Substitutions in a nanobody against a DUF2621 family protein

The target is a DUF2621 family protein from an Omnitrophica bacterium, and the sequence used may be just one of its domains.

Target: MDVKWDQKTKEHFDQIITNLPQFHRSIAEQLVKESAESLARERNSQSVQENDLVIAFFNEVPPAFKDMMKRLFNQQGIDYTKYVKE

Starting nanobody (VHH): EVQLVESGGGLVQPGGSLRLSCAASGYTSGIELRGWYRQAPGKGREFVAAIYRSGSAAYADSVKGRFTISRDNSKNTVYLQMNSLRAEDTAVYYCAATGESDLDYIYWGQGTQVTVSS

Modelled complex:
């Protein structure tokens, strides 16, 4: 069943995807979307929130992207350290 | 440096199947993402499917449920199983790979023609 996205969280997701290297965008978008929606469902939420998005990105993209993800979240004004360390 | 060689293209009837292969050689230990793109006459190159080293895979909406990407690490080869082929799948199919260190650099194969026609 479809889960909705918090509007601001969706805007951040879309902006981060656009800033990824071109050949990673499609696969990262699909994997992160599916993971974030699954996380929201597991906590019985009707919407994907910032915590779901951050956790999904760090879970689904390869470790080589970790520093890039930190920079992209900071550019969006997201304090990712609330959800993940390092 | 990495070299990619595609094979398995050909002529097939609508509803038929083909399996494309992409063998990689050279310095392959740094490859993180492998995928397939295609280019039909008069169109730009479009995403078809990709797979991370982890085995996680993604597909363009137009091929979901019909195409499956897989990998055989022992042969440094990635496969695209194409089922239920349609005329609109006709294109040159390109294998692509990108590493974990140079995220913007893409290795391309030379392409293999897939033609779906009666």
């Amino acid at each position: 069943m479809d889960v909705k996205w918090d509007q601001k969280t969706k805007e951040h997701f879309d902006q981060i995807i656009t800033n990824l290297p071109q050949f990673h965008r499609s696969i990262a978008e699909q994997l992160v979307k599916e993971s974030a929606e699954s996380l929201a469902r597991e906590r019985n939420s009707q919407s994907v929130q910032e915590n779901d998005l951050v956790i999904a990105f760090f879970n689904e993209v390869p470790p080589a992207f970790k520093d890039m993800m930190k920079r992209l979240f900071n550019q969006q004004g997201i304090d990712y350290t609330k959800y993940v360390k390092e | 440096e990495v070299q990619l060689v595609e094979s398995g293209g050909g002529l097939v009837q609508p509803g038929g199947s083909l399996r494309l292969s992409c063998a990689a050689s050279g310095y392959t230990s740094g490859i993180e993402l492998r995928g397939w793109y295609r280019q039909a006459p008069g169109k730009g190159r479009e995403f078809v499917a990709a797979i991370y080293r982890s085995g996680s895979a993604a597909y363009a909406d137009s091929v979901k449920g019909r195409f499956t990407i897989s990998r055989d690490n022992s042969k440094n080869t990635v496969y695209l199983q194409m089922n239920s082929l349609r005329a609109e799948d006709t294109a040159v199919y390109y294998c692509a790979a990108t590493g974990e260190s140079d995220l913007d650099y893409i290795y391309w194969g030379q392409g293999t023609q897939v033609t779906v026609s009666s």

The site on the target includes a helical stretch bearing Phe23, His24, Ser26, Ile27, Gln30 and Leu31, the helical residues Ala64 and Phe65, and the loop residues Pro21 and Pro62. Numbering is sequential along each chain and follows no antibody scheme.

All structures and binding outcomes here come from computation, not experiment. Each variant is made by substituting nanobody residues in the incumbent, the best design so far, and is compared with it.

1. Glu32Asp/Leu33Ser/Ala57Leu/Tyr59Arg alters CDR1 and CDR2. Glu32 rests on target Pro62, and Leu33 on target Phe23, His24 and Ile27. Ala57 grazes the target helix, and the backbone of Tyr59 hydrogen-bonds to target Gln30. When these substitutions are introduced, the predicted complex is weaker, so the starting design stays. Asp32 and Arg59 preserve the old contacts and Leu57 adds little, but Ser33 only skims Phe23 and His24. Lost nonpolar cover is a plausible cause, though no substitution is tested alone.

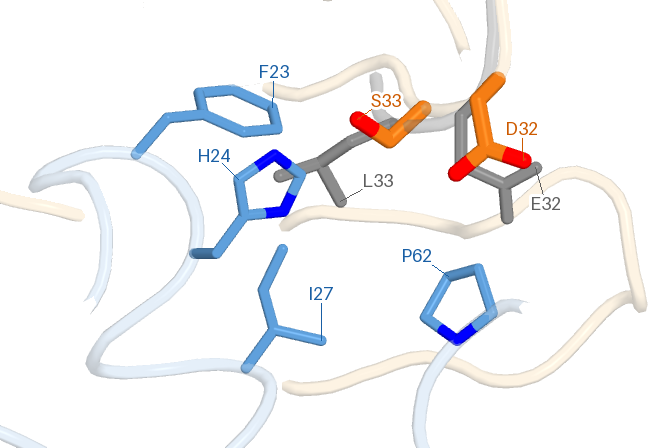
Leu33Ser and Glu32Asp by target Phe23, His24, Ile27 and Pro62, with old side chains gray, new ones orange and target residues blue. Dashes in these pictures mark polar contacts in a single prediction; the text follows the consensus of the predictions, so the two can differ.

2. Tyr52Val/Ala57Leu/Tyr59Asn lies wholly in CDR2. Tyr52 hydrogen-bonds to target His24 and lies against Ile27, Leu31 and Pro62, while Ala57 and Tyr59 sit farther along the same target helix. On this prediction, the substitutions would make binding far weaker. The variant has no reliable docked position. Valine lacks tyrosine's reach and hydroxyl, but the other changes may contribute.

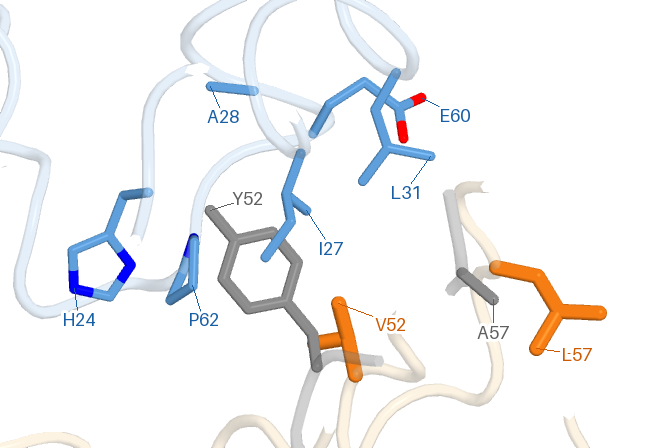
Tyr52Val and Ala57Leu near target His24, Ile27, Leu31 and Pro62.

3. Ile51Phe/Tyr52Glu/Leu103Met/Asp104Tyr changes the same tyrosine and its neighbor Ile51, which brushes target Ile27. In CDR3, Leu103 meets target Pro21 and Phe65, and Asp104 just reaches Pro21. The modelled interaction suffers greatly, and the binding geometry becomes uncertain. A carboxylate at 52 would face mostly nonpolar surface, which is one possible explanation among several.

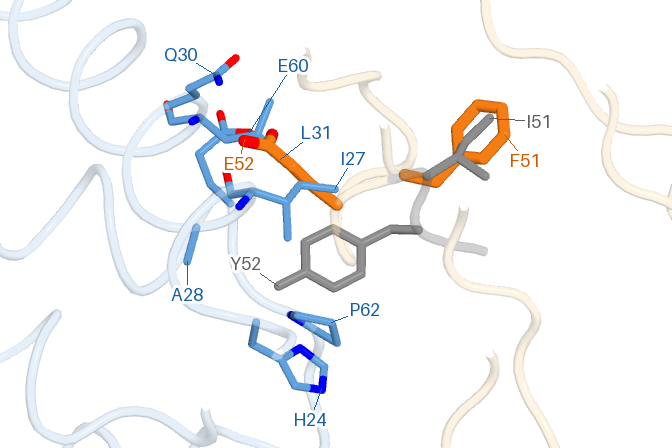
Tyr52Glu and Ile51Phe, laid onto the earlier design's pose, near target His24, Ile27, Leu31 and Pro62.

4. Tyr52Ser alone trades the ring spanning target Ile27, Leu31 and Pro62 for a short hydroxyl side chain. This variant is predicted to show far weaker binding than the incumbent. No dependable complex emerges. Serine can form hydrogen bonds, but it is probably too short to reach target His24 or cover the nonpolar patch.

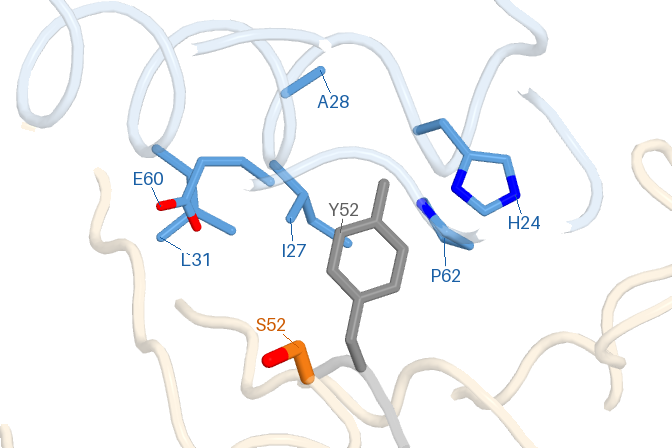
Tyr52Ser beside target His24, Ile27, Leu31 and Pro62.

5. Tyr52Asp puts a short acid in place of that ring and its bond to target His24. With it, the computed complex is far weaker, and the nanobody's placement is again unresolved. Aspartate presumably gives up the packing while adding a charge that is costly to bury. The starting design remains the incumbent.

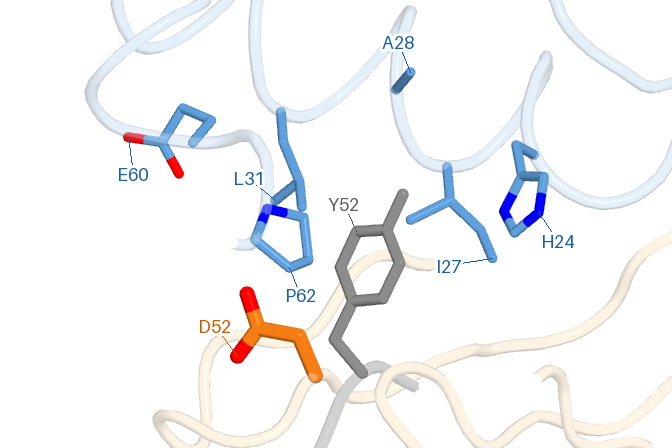
Tyr52Asp beside target His24, Ile27, Leu31 and Pro62.

6. Gly99Leu adds a side chain at a CDR3 position with no steady target contact. On this prediction, it would make binding stronger, and the variant becomes the incumbent. Leu99 makes no steady contact either. Leu103 shifts from target Pro21 toward Ala64, while the bond from Tyr52 to target His24 and the contact of framework Trp108 with target Phe23 drop out. The contacts do not explain the gain, although replacing a flexible glycine may steady the loop.

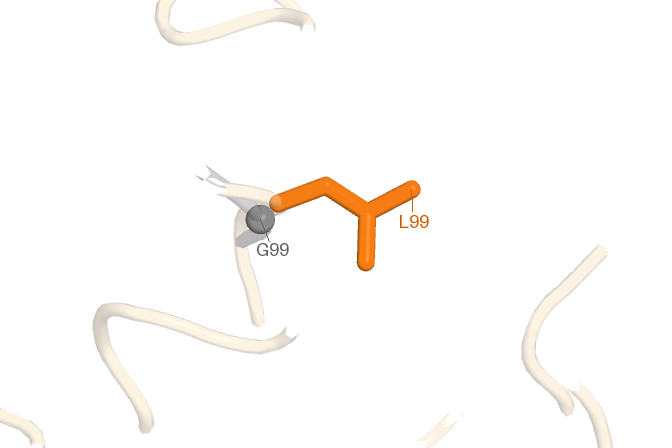
Gly99Leu, with no target residue close enough to be drawn.

7. Ala50Trp/Tyr52Trp/Ser56Leu enlarges CDR2 residues facing the target helix. Ala50 touches target Ile27, Ser56 touches Leu31, and Tyr52 covers both along with Pro62. The predicted interaction suffers severely, leaving no trustworthy arrangement of the chains. Nonpolar side chains suit this surface chemically, but so much added bulk probably cannot fit.

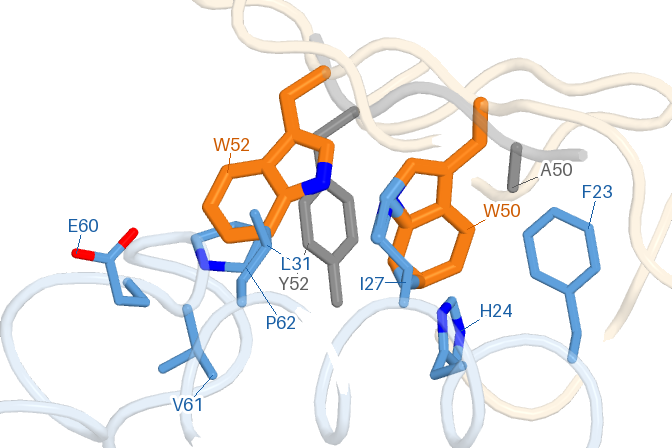
Tyr52Trp and Ala50Trp near target Phe23, His24, Ile27, Leu31 and Pro62.

8. Leu103Asp places a charge in CDR3, where leucine now lies against target Ala64 and Phe65. The variant is expected to bind more weakly than the incumbent. Asp103 keeps Phe65 and reaches Pro21 instead of Ala64, and nanobody Ser56 loses target Leu31. A carboxylate is likely a poor partner for these nonpolar neighbors.

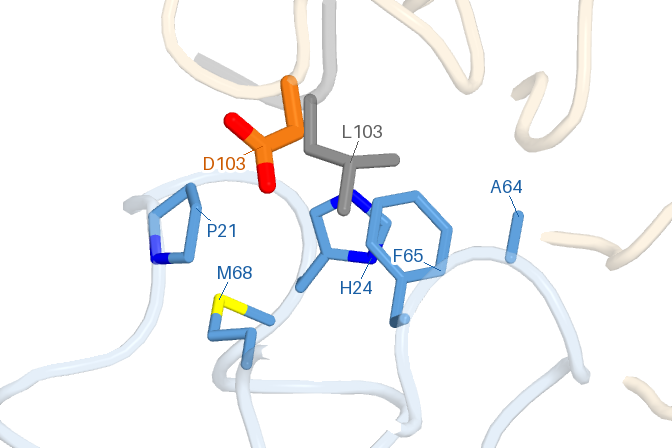
Leu103Asp among target Pro21, His24, Ala64, Phe65 and Met68.

9. Leu33Trp/Arg34Val/Tyr59Arg/Leu103Met spans all the CDRs. Leu33 covers target Phe23, His24 and Ile27, Arg34 skims Phe23, Tyr59 bonds to Gln30 through its backbone, and Leu103 meets Ala64 and Phe65. When these changes are introduced, the predicted complex is weaker. Trp33 hydrogen-bonds to the Phe23 backbone but gives up Ile27, and Met103 adds His24. Nanobody Ala96 and Thr98 lose Phe23 as Trp108 regains it. The new bond may not repay the disturbed packing.

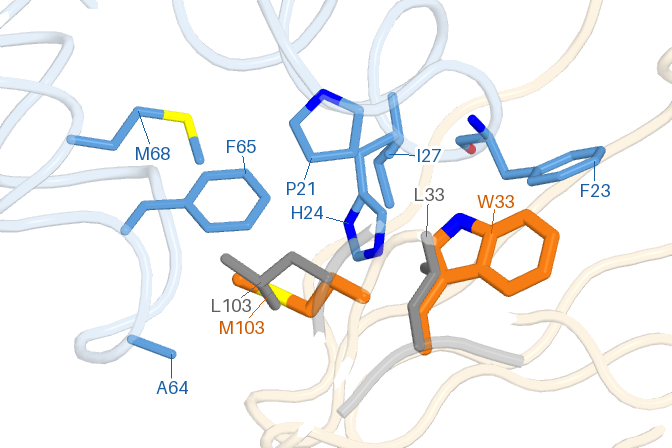
Leu103Met and Leu33Trp near target Pro21, Phe23, His24, Ile27, Ala64 and Phe65.

10. Tyr52Thr sets a small, branched side chain where the ring covers target Ile27, Leu31 and Pro62. On this prediction, binding would be far weaker. Thr52 retains only a glancing contact with Ile27. Since the incumbent already lacks the bond from Tyr52 to target His24, the result suggests that the ring's packing matters in its own right.

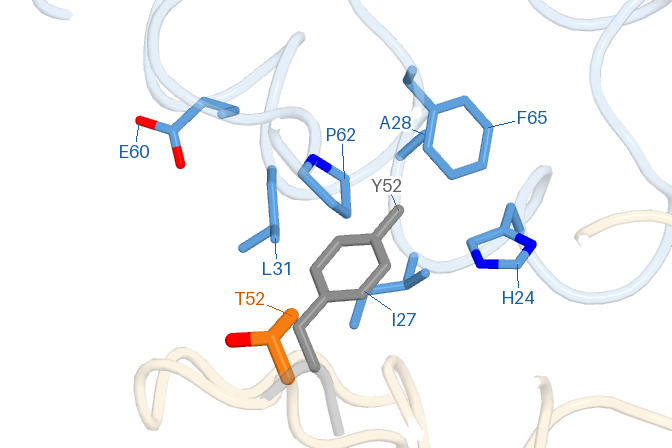
Tyr52Thr beside target His24, Ile27, Leu31 and Pro62.

11. Leu33Tyr/Glu100Gly/Leu103Gly/Asp104Glu enlarges the CDR1 leucine over target Phe23, His24 and Ile27 and reworks CDR3. There Glu100 brushes target Ala64, Leu103 meets Ala64 and Phe65, and Asp104 now rests on Pro21. The modelled interaction suffers heavily. Tyr33 gains a hydrogen bond to the Phe23 backbone, and nanobody Asp102 forms a salt bridge with target Arg71. However, Gly103 hardly touches the target and Glu104 leaves Pro21. Lost packing and a looser, glycine-rich loop may outweigh the polar gains.

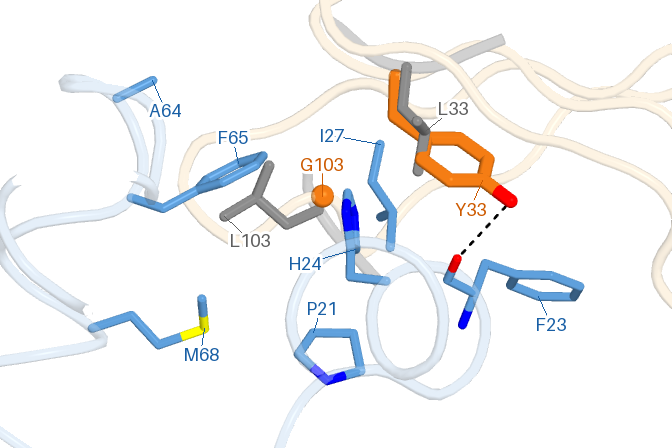
Leu33Tyr and Leu103Gly near target Pro21, Phe23, His24, Ile27, Ala64 and Phe65.

12. Ser56Tyr replaces the small CDR2 residue touching target Leu31 with an aromatic one. The variant is expected to bind far more weakly than the incumbent, and it cannot be docked with confidence. This single substitution suggests there is too little room for a ring between CDR2 and the helix.

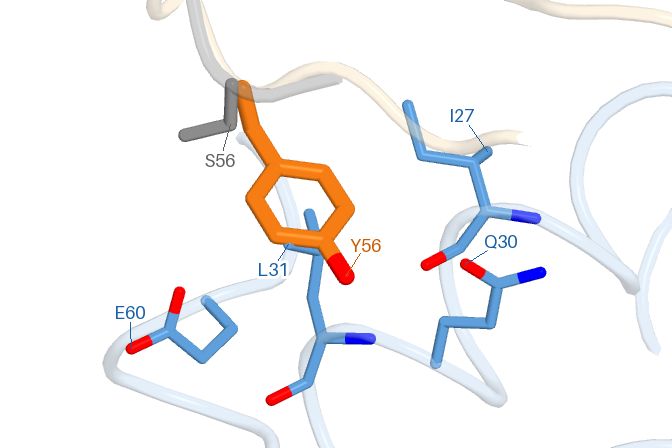
Ser56Tyr, laid onto the earlier design's pose, near target Ile27, Gln30, Leu31 and Glu60.

13. Arg34Asn/Ala97Val/Asp104Ser changes Arg34 and Ala97, which only graze target Phe23, and Asp104, which rests on target Pro21. With these substitutions, the predicted complex is essentially no different, so the Gly99Leu design stays. Asn34 and Val97 make no steady contact, and Ser104 just skims Pro21. Nanobody Tyr52 and the Leu103 backbone gain hydrogen bonds to target His24, while Trp108 replaces Ala96 and Thr98 against Phe23. Gains and losses may roughly cancel.

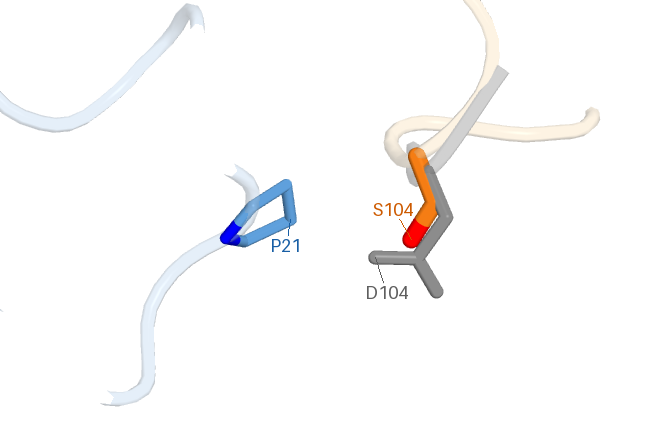
Asp104Ser next to target Pro21.

14. Glu32Trp/Gly35Leu/Leu103Ile/Asp104Pro alters CDR1, where Glu32 touches target Pro62 and Gly35 brushes Phe23. It also changes the CDR3 pair meeting target Ala64, Phe65 and Pro21. On this prediction, binding would be far weaker, and no credible binding mode is found. Crowding in CDR1 or a proline-constrained CDR3 could be responsible, but the effects cannot be separated.

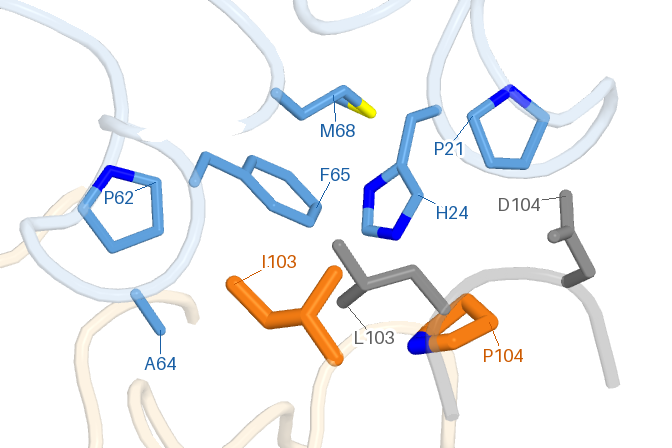
Leu103Ile and Asp104Pro near target Pro21, His24, Ala64, Phe65 and Met68.

15. Arg34Val/Tyr52Leu/Tyr59Ala/Leu103Ile tries aliphatic residues throughout. Arg34 grazes target Phe23, Tyr52 covers Ile27, Leu31 and Pro62, the Tyr59 backbone bonds to Gln30, and Leu103 meets Ala64 and Phe65. The computed interaction suffers greatly. Leu52 keeps the tyrosine's packing partners, but Ala59 loses the bond, Ile103 loses Ala64, and nanobody Leu33 leaves target His24. New framework contacts from Tyr37, Phe47 and Trp108 do not compensate. Touching the same residues may not mean fitting them equally well.

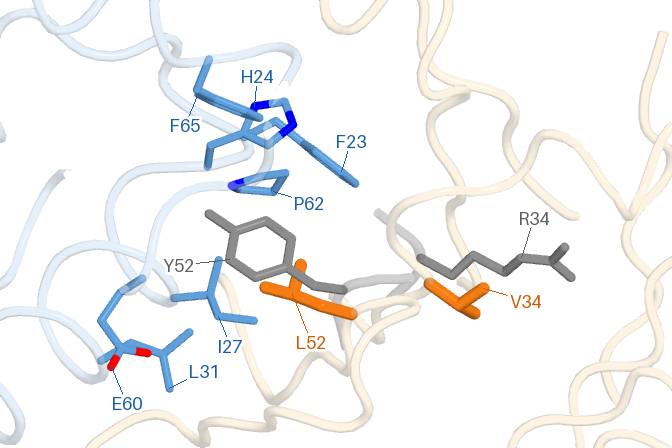
Tyr52Leu and Arg34Val near target Phe23, His24, Ile27, Leu31 and Pro62.

16. Ser29Phe/Ser56Gly/Leu103Tyr/Asp104Glu changes Ser29, which has no steady target contact, and Ser56, which touches target Leu31. It also enlarges the CDR3 pair against target Ala64, Phe65 and Pro21. The variant is predicted to bind more strongly than the incumbent, and all its substitutions carry forward. Tyr103 lies against target Pro21, Phe65 and Met68, hydrogen-bonds to Arg71, and bonds through its backbone to His24, although nanobody Thr98 loses its own bond to His24. Glu104 keeps Pro21, Gly56 skims the helix, and Phe29 makes no steady contact. Nanobody Glu32 and Leu33 also reach Phe65. Broader coverage there may help, but no single substitution can be credited.

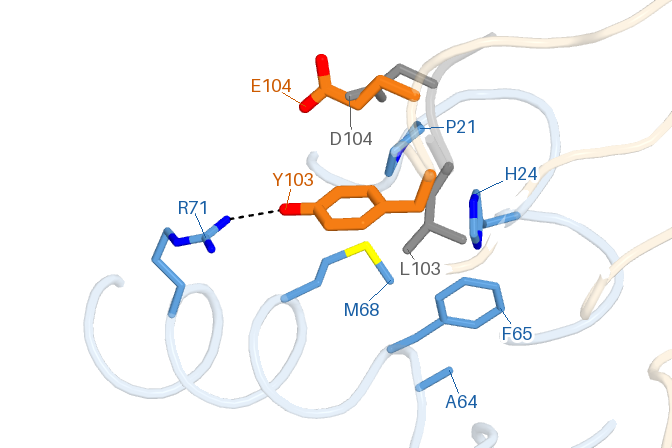
Leu103Tyr and Asp104Glu by target Pro21, His24, Phe65, Met68 and Arg71.

17. Arg34Met/Tyr103Leu/Tyr105Arg restores leucine where Tyr103 reaches target Pro21, His24, Phe65, Met68 and Arg71. Arg34 only brushes target Phe23, and Tyr105 has no steady contact. When these substitutions are introduced, the predicted complex is tighter, making this the new incumbent. Leu103 gives up Met68 and Arg71, but nestles against Pro21, His24, Ala64 and Phe65 and keeps the backbone bond. Nanobody Tyr52 and Thr98 regain hydrogen bonds to His24, while Met34 and Arg105 make no steady contact. A closer fit around His24 may underlie the gain, and the bond to Arg71 appears dispensable.

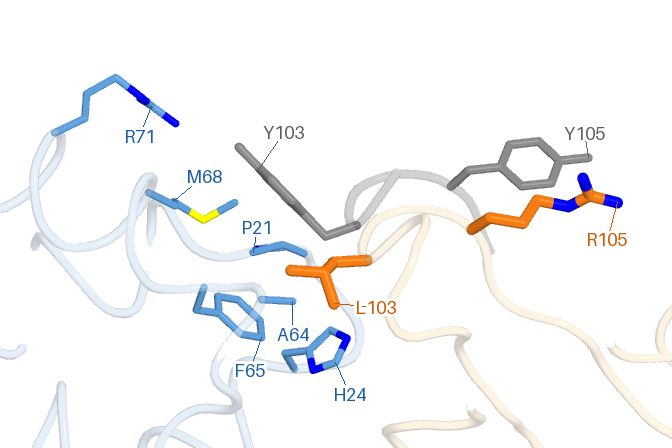
Tyr103Leu and Tyr105Arg near target Pro21, His24, Ala64, Phe65, Met68 and Arg71.

18. Glu32Met/Ile51Leu/Gly56Met changes Glu32, on target Pro62, along with Ile51 and Gly56, which lightly touch the target helix around Ile27. On this prediction, binding would be far weaker. Met32 adds target Phe65, Met56 meets Leu31, and Leu51 changes little. Meanwhile nanobody Tyr52 and Leu103 lose their packing against target His24, and Trp108 leaves Phe23. Bulk at 56 may displace the nanobody, which would agree with Ser56Tyr, though it is not isolated here.

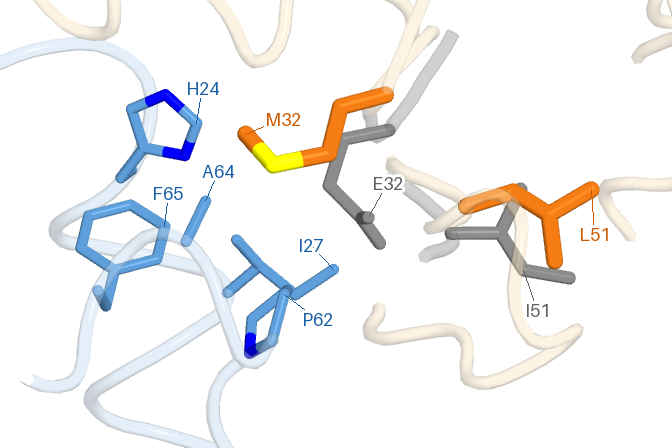
Glu32Met and Ile51Leu near target His24, Ile27, Pro62 and Phe65.

19. Met34Arg/Glu104Trp/Arg105Asn replaces Glu104, which rests on target Pro21, and changes Met34 and Arg105, neither in steady contact. The modelled interaction suffers, and the incumbent is retained. Trp104 spreads across target Leu20, Pro21 and Met68, but nanobody Thr98 and Leu103 lose their hydrogen bonds to target His24, and Leu103 its packing there. The large ring may draw CDR3 away from the histidine, although undoing Arg34Met or losing Arg105 could also matter.

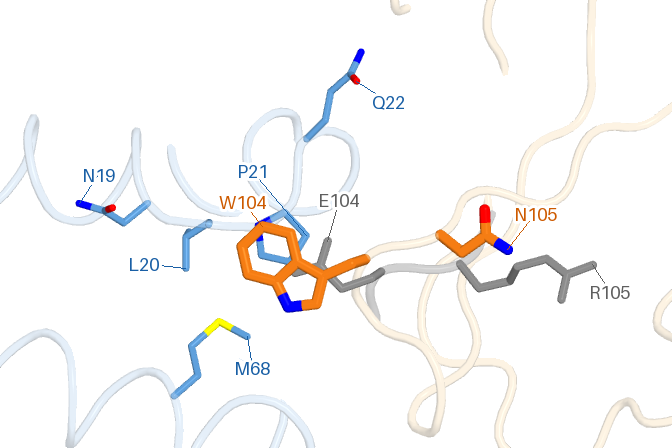
Glu104Trp and Arg105Asn near target Leu20, Pro21 and Met68.

The best design is variant 17, which carries Ser29Phe/Arg34Met/Ser56Gly/Gly99Leu/Asp104Glu/Tyr105Arg relative to the start. Its interface is modelled with confidence, and its predicted binding is far stronger than that of the starting nanobody.

Final nanobody: EVQLVESGGGLVQPGGSLRLSCAASGYTFGIELMGWYRQAPGKGREFVAAIYRSGGAAYADSVKGRFTISRDNSKNTVYLQMNSLRAEDTAVYYCAATLESDLERIYWGQGTQVTVSS

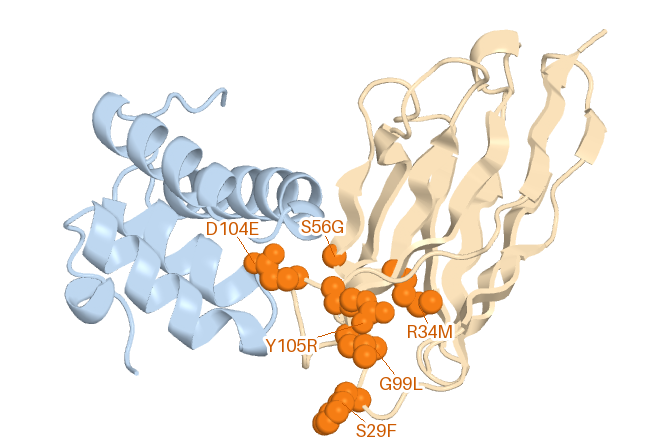
The final complex, with the target pale blue, the nanobody pale orange and side chains that differ from the start shown as orange spheres.

For this target, the predictions favor close nonpolar packing around a hydrogen-bonded His24. Nanobody Tyr52 is the clearest requirement: it covers target Ile27, Leu31 and Pro62 and bonds to His24, and every variant replacing it fares far worse. Position 103 favors an uncharged residue of substantial size against target Pro21, Ala64 and Phe65. Leucine serves in the best design, where its backbone and nanobody Thr98 also bond to His24.

Around this core, the favored design keeps hydrophobic Leu33, Ile106 and Trp108 against target Phe23, small Ala50 and Ala58 against Ile27, and the Tyr59 backbone bond to Gln30. Position 56 seems best kept small. Leucine is favored over glycine at 99 despite making no steady contact, while the other retained substitutions are supported only in combination.

The predictions argue against small or acidic residues at 52, aspartate at 103 and bulk at 56. They also caution against pursuing extra contacts at the edge of the site when the packing and hydrogen bonds around target His24 are the price.